Side-chain substitutions in a nanobody directed at a cyanobacterial DUF309 protein

A tryptophan, flanked along its helix by a glutamate and an isoleucine, is the most distinctive residue of the site examined here. The site belongs to a DUF309 domain-containing protein from Cyanophyceae, whose helices present a mixture of aromatic, aliphatic and charged side chains. All structures and binding effects described here were computed, and none was measured.

The target sequence was: MPPEFWQGVEQFNTGQFYACHDTLEALWIEALEPEKTLYQGILQVAVALYHLGNSNLRGATILLGEGCNRLRRYPSVFAGIDIDEFLDQSIALLKVLQYSQPESIVNLKLGEDAAFPIPRIVLVD

The starting nanobody was: QLQLVESGGGLVQAGGSMRLSCAASRNVAMFTVGWHRQAPGKQRELVAKIFDTETKYADSVKGRFTISRDNTKNTVYLQMNSLKVEDTAVYYCAAADITEGRAYWGQGTQVTVSS

In silico complex, binder last:
Amino acid sequence: MPPEFWQGVEQFNTGQFYACHDTLEALWIEALEPEKTLYQGILQVAVALYHLGNSNLRGATILLGEGCNRLRRYPSVFAGIDIDEFLDQSIALLKVLQYSQPESIVNLKLGEDAAFPIPRIVLVD
Amino acid sequence: QLQLVESGGGLVQAGGSMRLSCAASRNVAMFTVGWHRQAPGKQRELVAKIFDTETKYADSVKGRFTISRDNTKNTVYLQMNSLKVEDTAVYYCAAADITEGRAYWGQGTQVTVSS
């Protein structure tokens, strides 16, 4: 994986979701498979969290679902990432969002509310 | 399908100003939209991009160029101030749709800065 991929992972795991989006989008535009859909999946989860942090429940829910769909295409471990664990955490949040009302997230601070668990990209080895 | 049409290019003296427009054929509020440029014999490079309210600029244009968006007109603008001869290039509008996994490009508009 290129160095920029690991920069995007670090940005994601430190809550810098716009920065993660910016970094991975640049990679995604020029990428080939199998990496292209992985970049897109992670990117979509990052943008979903960006929207959630900006009180956009619908945008967050749509993109989180799309990101989960891309990540499902990968084996349980890929590119040094525990895909299954990241996917499980992302699906857990998606289920919460699907049953939420827009009023529930108006003043939400990401990572500060146990009702809205924020997924982390889990590295292997 | 998304169509992007650039306008506003032309000839300008060094130190002058110019505004480029990128008209999108449909709503791009959820897309990253940006400007790239390509000078003769050089690789295409990012100039500026906007996603939601977040902007990013190439170091060579920071402080001189401003990207903005009017979602009611599906149009993205690049205001270029303090133009230099080095800014001479074909300027392309680009949009990235991460939901569908597609990138779209306009035909380009020529900007020529004379000394």

Residues were numbered sequentially along each chain, not by an antibody scheme. The nanobody met the target through its three binding loops, CDR1, CDR2 and CDR3. Each variant was made from, and compared with, the best design up to that point, termed the reference.

(1) The first variant carried tryptophan in place of Ala103, a CDR3 residue that only grazed target Trp28. The substitution was predicted to be neutral and was not retained. The indole rested against target Ile29 and binder Ile98 reached Trp28, but binder Lys56 lost its packing against target Asp22, so gains and losses may have cancelled.

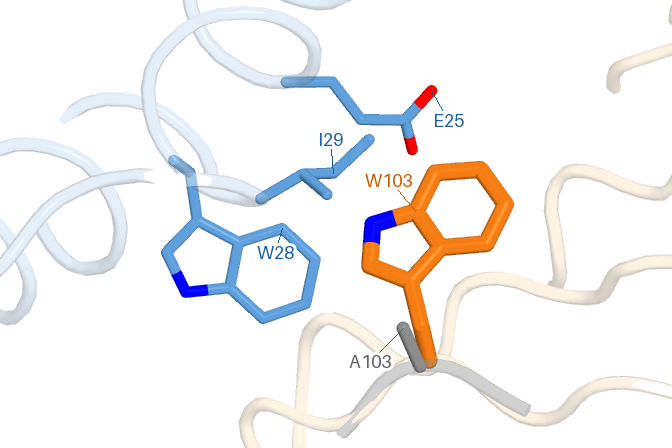
Tryptophan in place of Ala103 beside target Glu25, Trp28 and Ile29, with the old side chain gray, the new one orange and target residues blue. Throughout, dashed lines are the polar contacts of just the one model drawn; only those that persist from model to model count as bonds in the text.

(2) Tryptophan was next placed at Ile98 in CDR3, whose side chain lay against target Leu43 and Val47 while its backbone hydrogen-bonded to Gln40 and Gln44. The predicted effect was deleterious. No reliable binding geometry emerged, possibly because the indole was too large for the space that isoleucine filled.

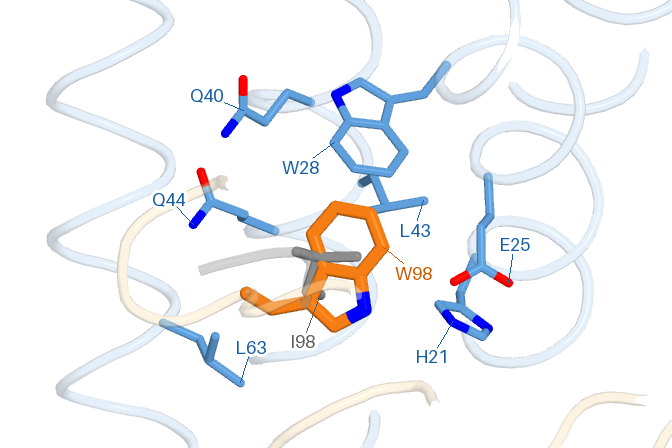
Tryptophan in place of Ile98, with target residues including Gln40, Leu43, Gln44 and Leu63.

(3) In CDR2, isoleucine stood in place of Glu54, which had leaned on target Tyr18 and Tyr50. This was predicted to be neutral, leaving the reference unchanged. Isoleucine kept only the Tyr18 contact, while binder Ile98 gained target Leu63 and binder Lys56 no longer packed against Asp22. The charge at position 54 thus appeared dispensable.

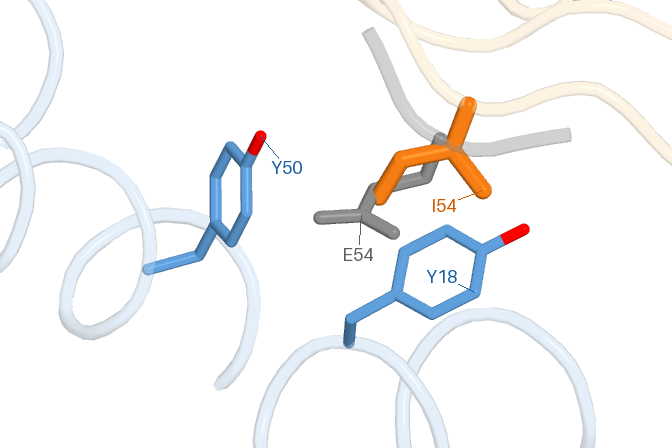
Isoleucine in place of Glu54, beside target Tyr18 and Tyr50.

(4) Asp52 of CDR2 both touched target Tyr50 and hydrogen-bonded to it. Valine in its place was predicted to be deleterious, and the nanobody could not be positioned with confidence. A valine side chain cannot accept a hydrogen bond, which may account for the cost.

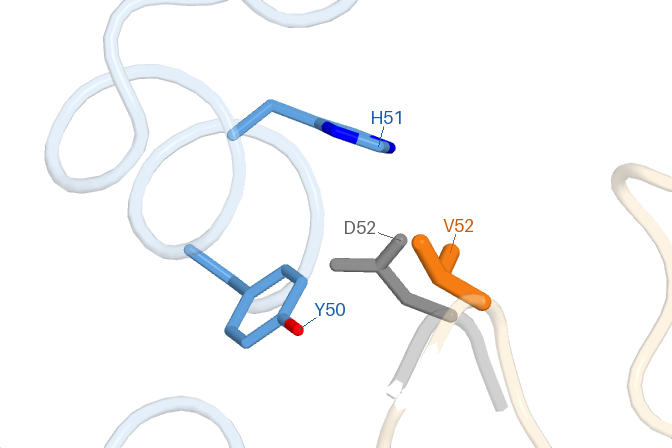
Valine in place of Asp52, beside target Tyr50 and His51.

(5) This variant combined threonine in place of Phe51 with methionine in place of Arg102. Phe51, in CDR2, sat among target Tyr18, His21, Val47 and Tyr50, whereas Arg102, in CDR3, merely brushed Trp28. Together they were predicted to be strongly deleterious, with no dependable model of the complex. Loss of the well-surrounded ring seemed the likelier cause, although neither substitution was tested alone.

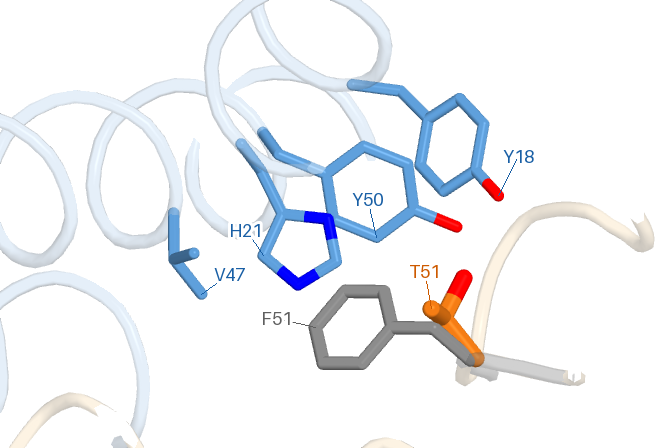
Threonine in place of Phe51, overlaid on the reference pose, with target Tyr18, His21, Val47 and Tyr50.

(6) Glutamate in place of Asp97 lengthened a CDR3 side chain that had scarcely met target Trp28. The substitution was predicted to be deleterious and left the binding geometry uncertain. So slight a contact did not explain this; the shorter aspartate may have helped to shape the loop.

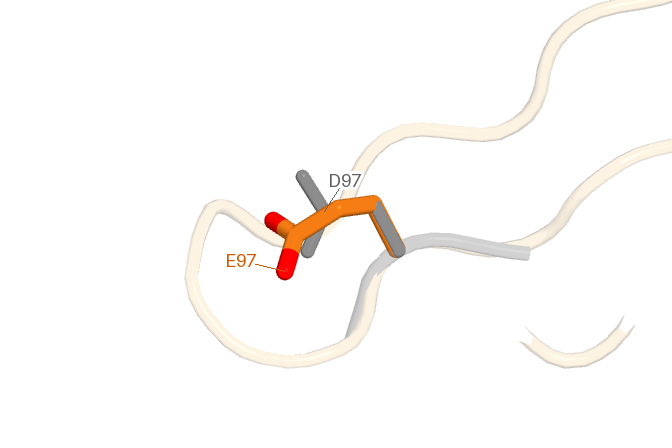
Glutamate in place of Asp97, with no target residue near enough to be drawn.

(7) In CDR1, lysine was introduced in place of Thr32, which hydrogen-bonded to target His21 and Glu25 and rested against the latter. A strongly deleterious effect was predicted, and no convincing complex was obtained. Despite the acidic residues nearby, lysine was probably too long for a position so close to the target helix.

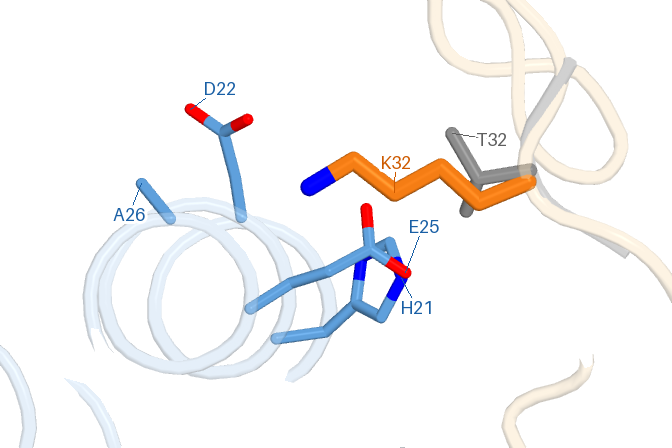
Lysine in place of Thr32, overlaid on the reference pose, with target His21, Asp22, Glu25 and Ala26.

(8) Tyrosine was tried in place of Ala103, the CDR3 residue at the fringe of target Trp28. Predicted to be beneficial, this variant became the reference. The ring lay against target Ile29, while binder Lys56 lost its packing against Asp22. Covering a hydrophobic side chain plausibly helped, but tryptophan had reached Ile29 without benefit, so the contacts alone did not explain the preference for tyrosine.

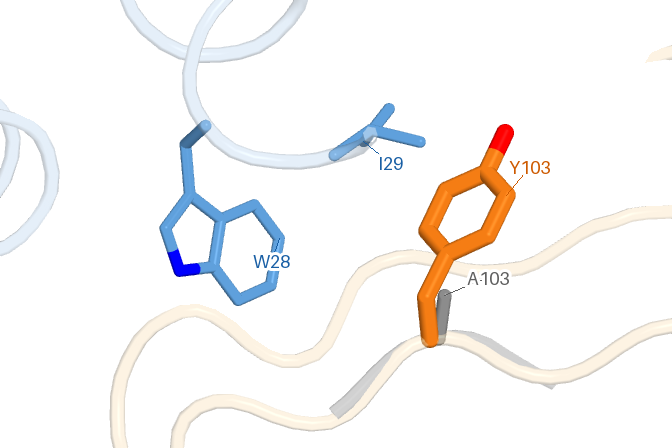
Tyrosine in place of Ala103, beside target Trp28 and Ile29.

(9) Glutamate in place of Arg102 reversed the charge of a CDR3 residue in only marginal contact with target Trp28. The reversal was predicted to be beneficial and was carried forward. Contacts were unchanged, which suggested a longer-range electrostatic effect, perhaps involving target Lys36 and Arg70 near this loop.

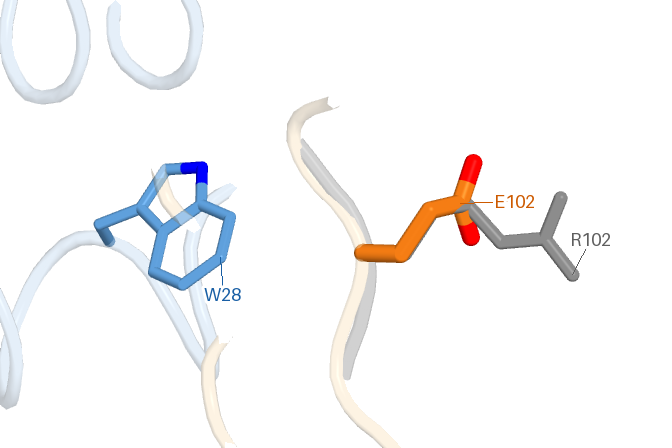
Glutamate in place of Arg102, beside target Trp28.

(10) The next variant had lysine in place of the new Glu102, which likewise only skimmed target Trp28. The predicted effect was deleterious, and glutamate stayed. Lysine made the same faint contact. With both basic residues faring worse than glutamate, charge probably mattered more here than packing.

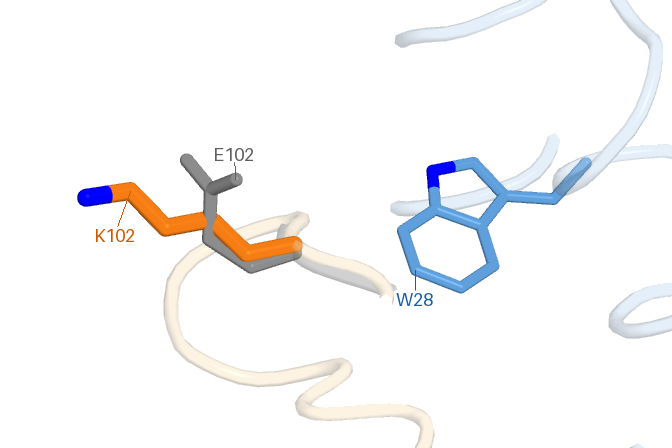
Lysine in place of Glu102, beside target Trp28.

(11) Thr99 of CDR3 engaged target Arg70 through a backbone hydrogen bond. Histidine in its place was predicted to be beneficial and entered the reference. It preserved that bond, packed against target Leu63 and Glu66, and hydrogen-bonded to Glu66; binder Ala96 also settled against Trp28. The imidazole apparently offered both reach and a well-placed polar group.

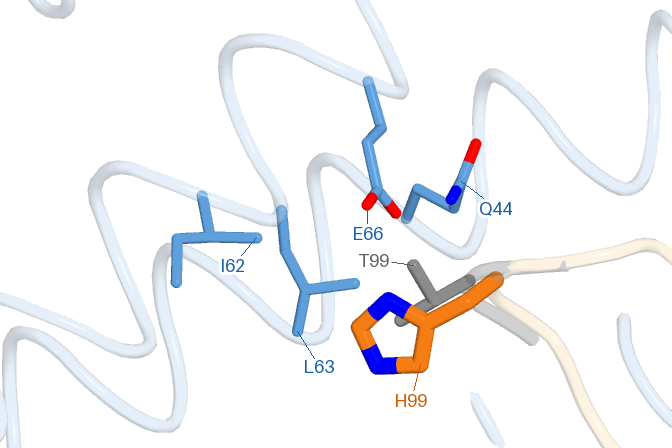
Histidine in place of Thr99, with target Gln44, Ile62, Leu63 and Glu66.

(12) Isoleucine in place of Glu54 was paired with aspartate in place of Glu100. The former glutamate lay against target Tyr18 and Tyr50, and the latter, in CDR3, lightly touched Gln40 and Arg70. The pair was predicted to be beneficial, and both were kept. Ile54 contacted both tyrosines, Asp100 grazed only Arg70, and binder Tyr103 gained packing against Trp28. Ile54 had been neutral in an earlier background, but Asp100 was never tested alone, so the gain could not be assigned to either.

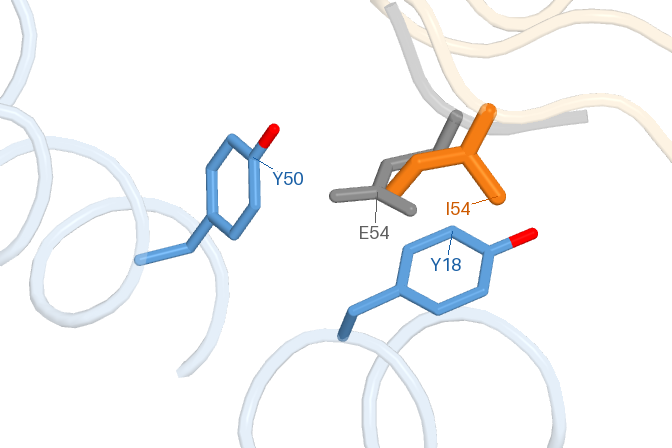
Isoleucine in place of Glu54 in the paired variant, beside target Tyr18 and Tyr50.

(13) Tryptophan in place of Ile54 was combined with arginine in place of Ala96. Ile54 adjoined target Tyr18 and Tyr50, and Ala96, in CDR3, fitted against Glu25 and Trp28. This combination was predicted to be strongly deleterious and yielded no trustworthy arrangement of the two proteins. Crowding around the former alanine was plausible, though either enlarged side chain could have been responsible.

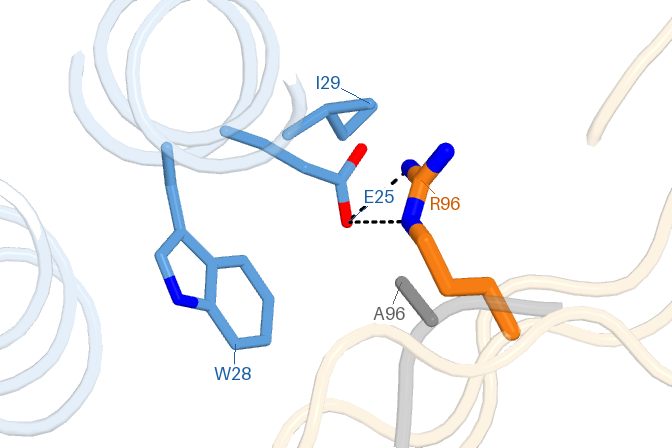
Arginine in place of Ala96, with target Glu25, Trp28 and Ile29.

(14) Histidine was examined in place of Thr32, the CDR1 residue that in this reference hydrogen-bonded to target Glu25. The outcome was predicted to be strongly deleterious, and the binding mode was unresolved. As with lysine, the simplest reading was that a larger side chain did not fit, even one capable of hydrogen bonding.

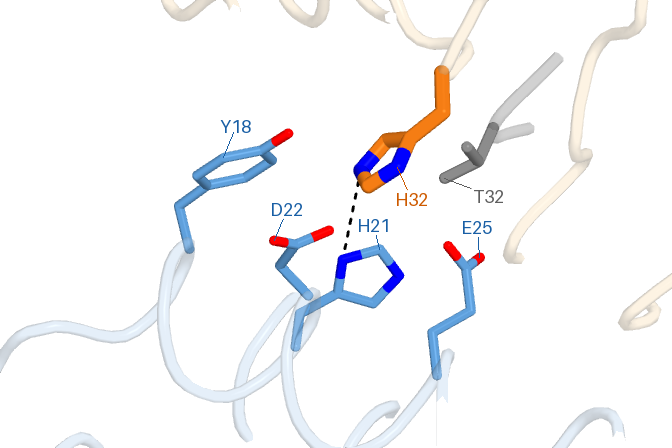
Histidine in place of Thr32, with target Tyr18, His21, Asp22 and Glu25.

(15) Gly101 of CDR3 made glancing contacts with target Trp28, Lys36, Gln40 and Arg70. Isoleucine in its place was predicted to be deleterious. It packed against Lys36, and the backbone of binder Asp100 gained a hydrogen bond to Gln40, but binder Ile98 lost its packing against Leu43. The branched residue may have shifted the loop, trading a valuable hydrophobic contact for less useful ones.

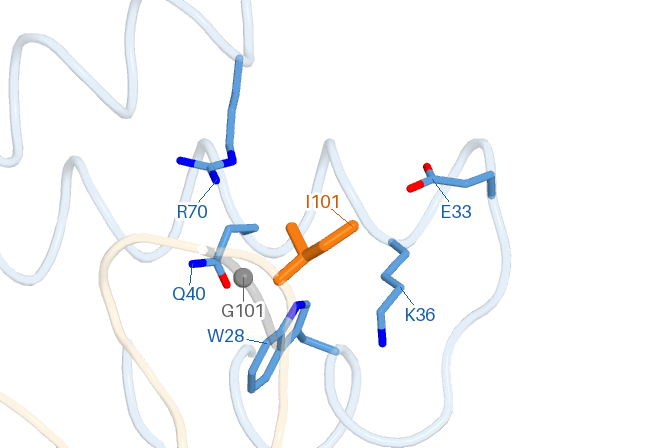
Isoleucine in place of Gly101, with target Trp28, Glu33, Lys36, Gln40 and Arg70.

(16) Aspartate was put in place of Tyr103, whose ring in CDR3 by then covered target Trp28 and Ile29. A strongly deleterious effect was predicted. Aspartate hardly reached Ile29, and binder Ala96 lost its packing against Glu25, although Ile98 gained some against Gln44. A short, charged side chain was presumably a poor partner for this hydrophobic patch.

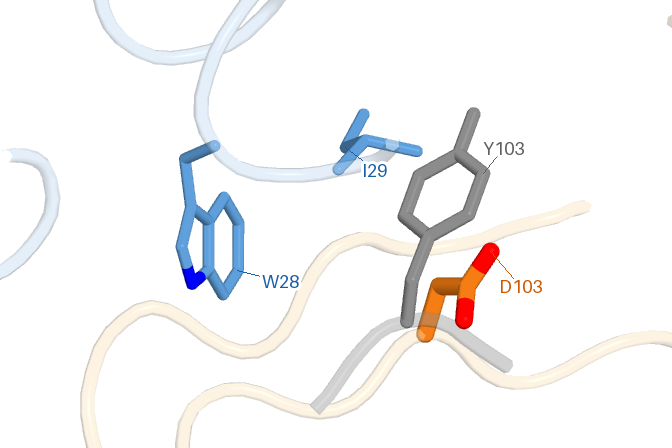
Aspartate in place of Tyr103, beside target Trp28 and Ile29.

The best design overall was variant 12, which differed from the start by Ile54, His99, Asp100, Glu102 and Tyr103. It was predicted to be a far better binder than the starting nanobody, and its interface was modelled with confidence.

Its sequence was: QLQLVESGGGLVQAGGSMRLSCAASRNVAMFTVGWHRQAPGKQRELVAKIFDTITKYADSVKGRFTISRDNTKNTVYLQMNSLKVEDTAVYYCAAADIHDGEYYWGQGTQVTVSS

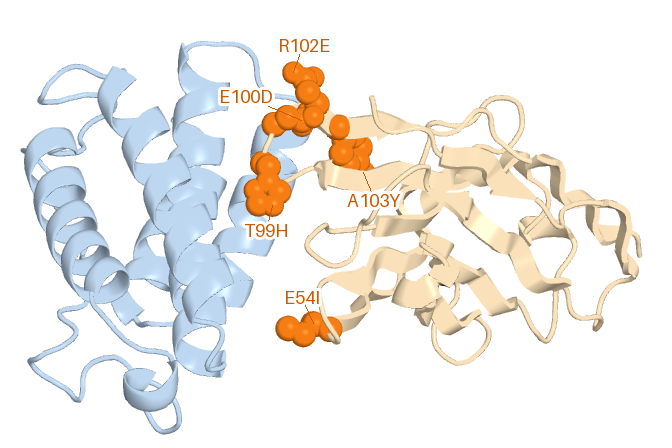
The whole final complex, with the target pale blue, the binder pale orange and the side chains that differ from the start as orange spheres.

Taken together, the predictions favored an interface built on closely fitted hydrophobic residues. Binder Phe51 sat among target Tyr18, His21, Val47 and Tyr50, binder Ile98 met Leu43, Val47 and Leu63, and binder Tyr103 covered Trp28 and Ile29. Around these, they favored a small hydrogen-bonding residue at position 32 facing target Glu25, aspartate at 52 facing Tyr50, and histidine at 99 facing Glu66. Glutamate was preferred at 102, and Ile54 and Asp100 were supported as a pair. The salt bridges from binder Lys49 and Lys56 to target Asp22, and the packing of binder Met30 against His51 and Leu63, completed the modelled interface, although those positions were never varied.

The predictions disfavored larger side chains at binder positions 32, 97, 98 and 101, valine at 52, a positive charge at 102 and aspartate at 103. Shrinking Phe51 and enlarging Ile54 or Ala96 also appeared risky, on the evidence of paired substitutions alone.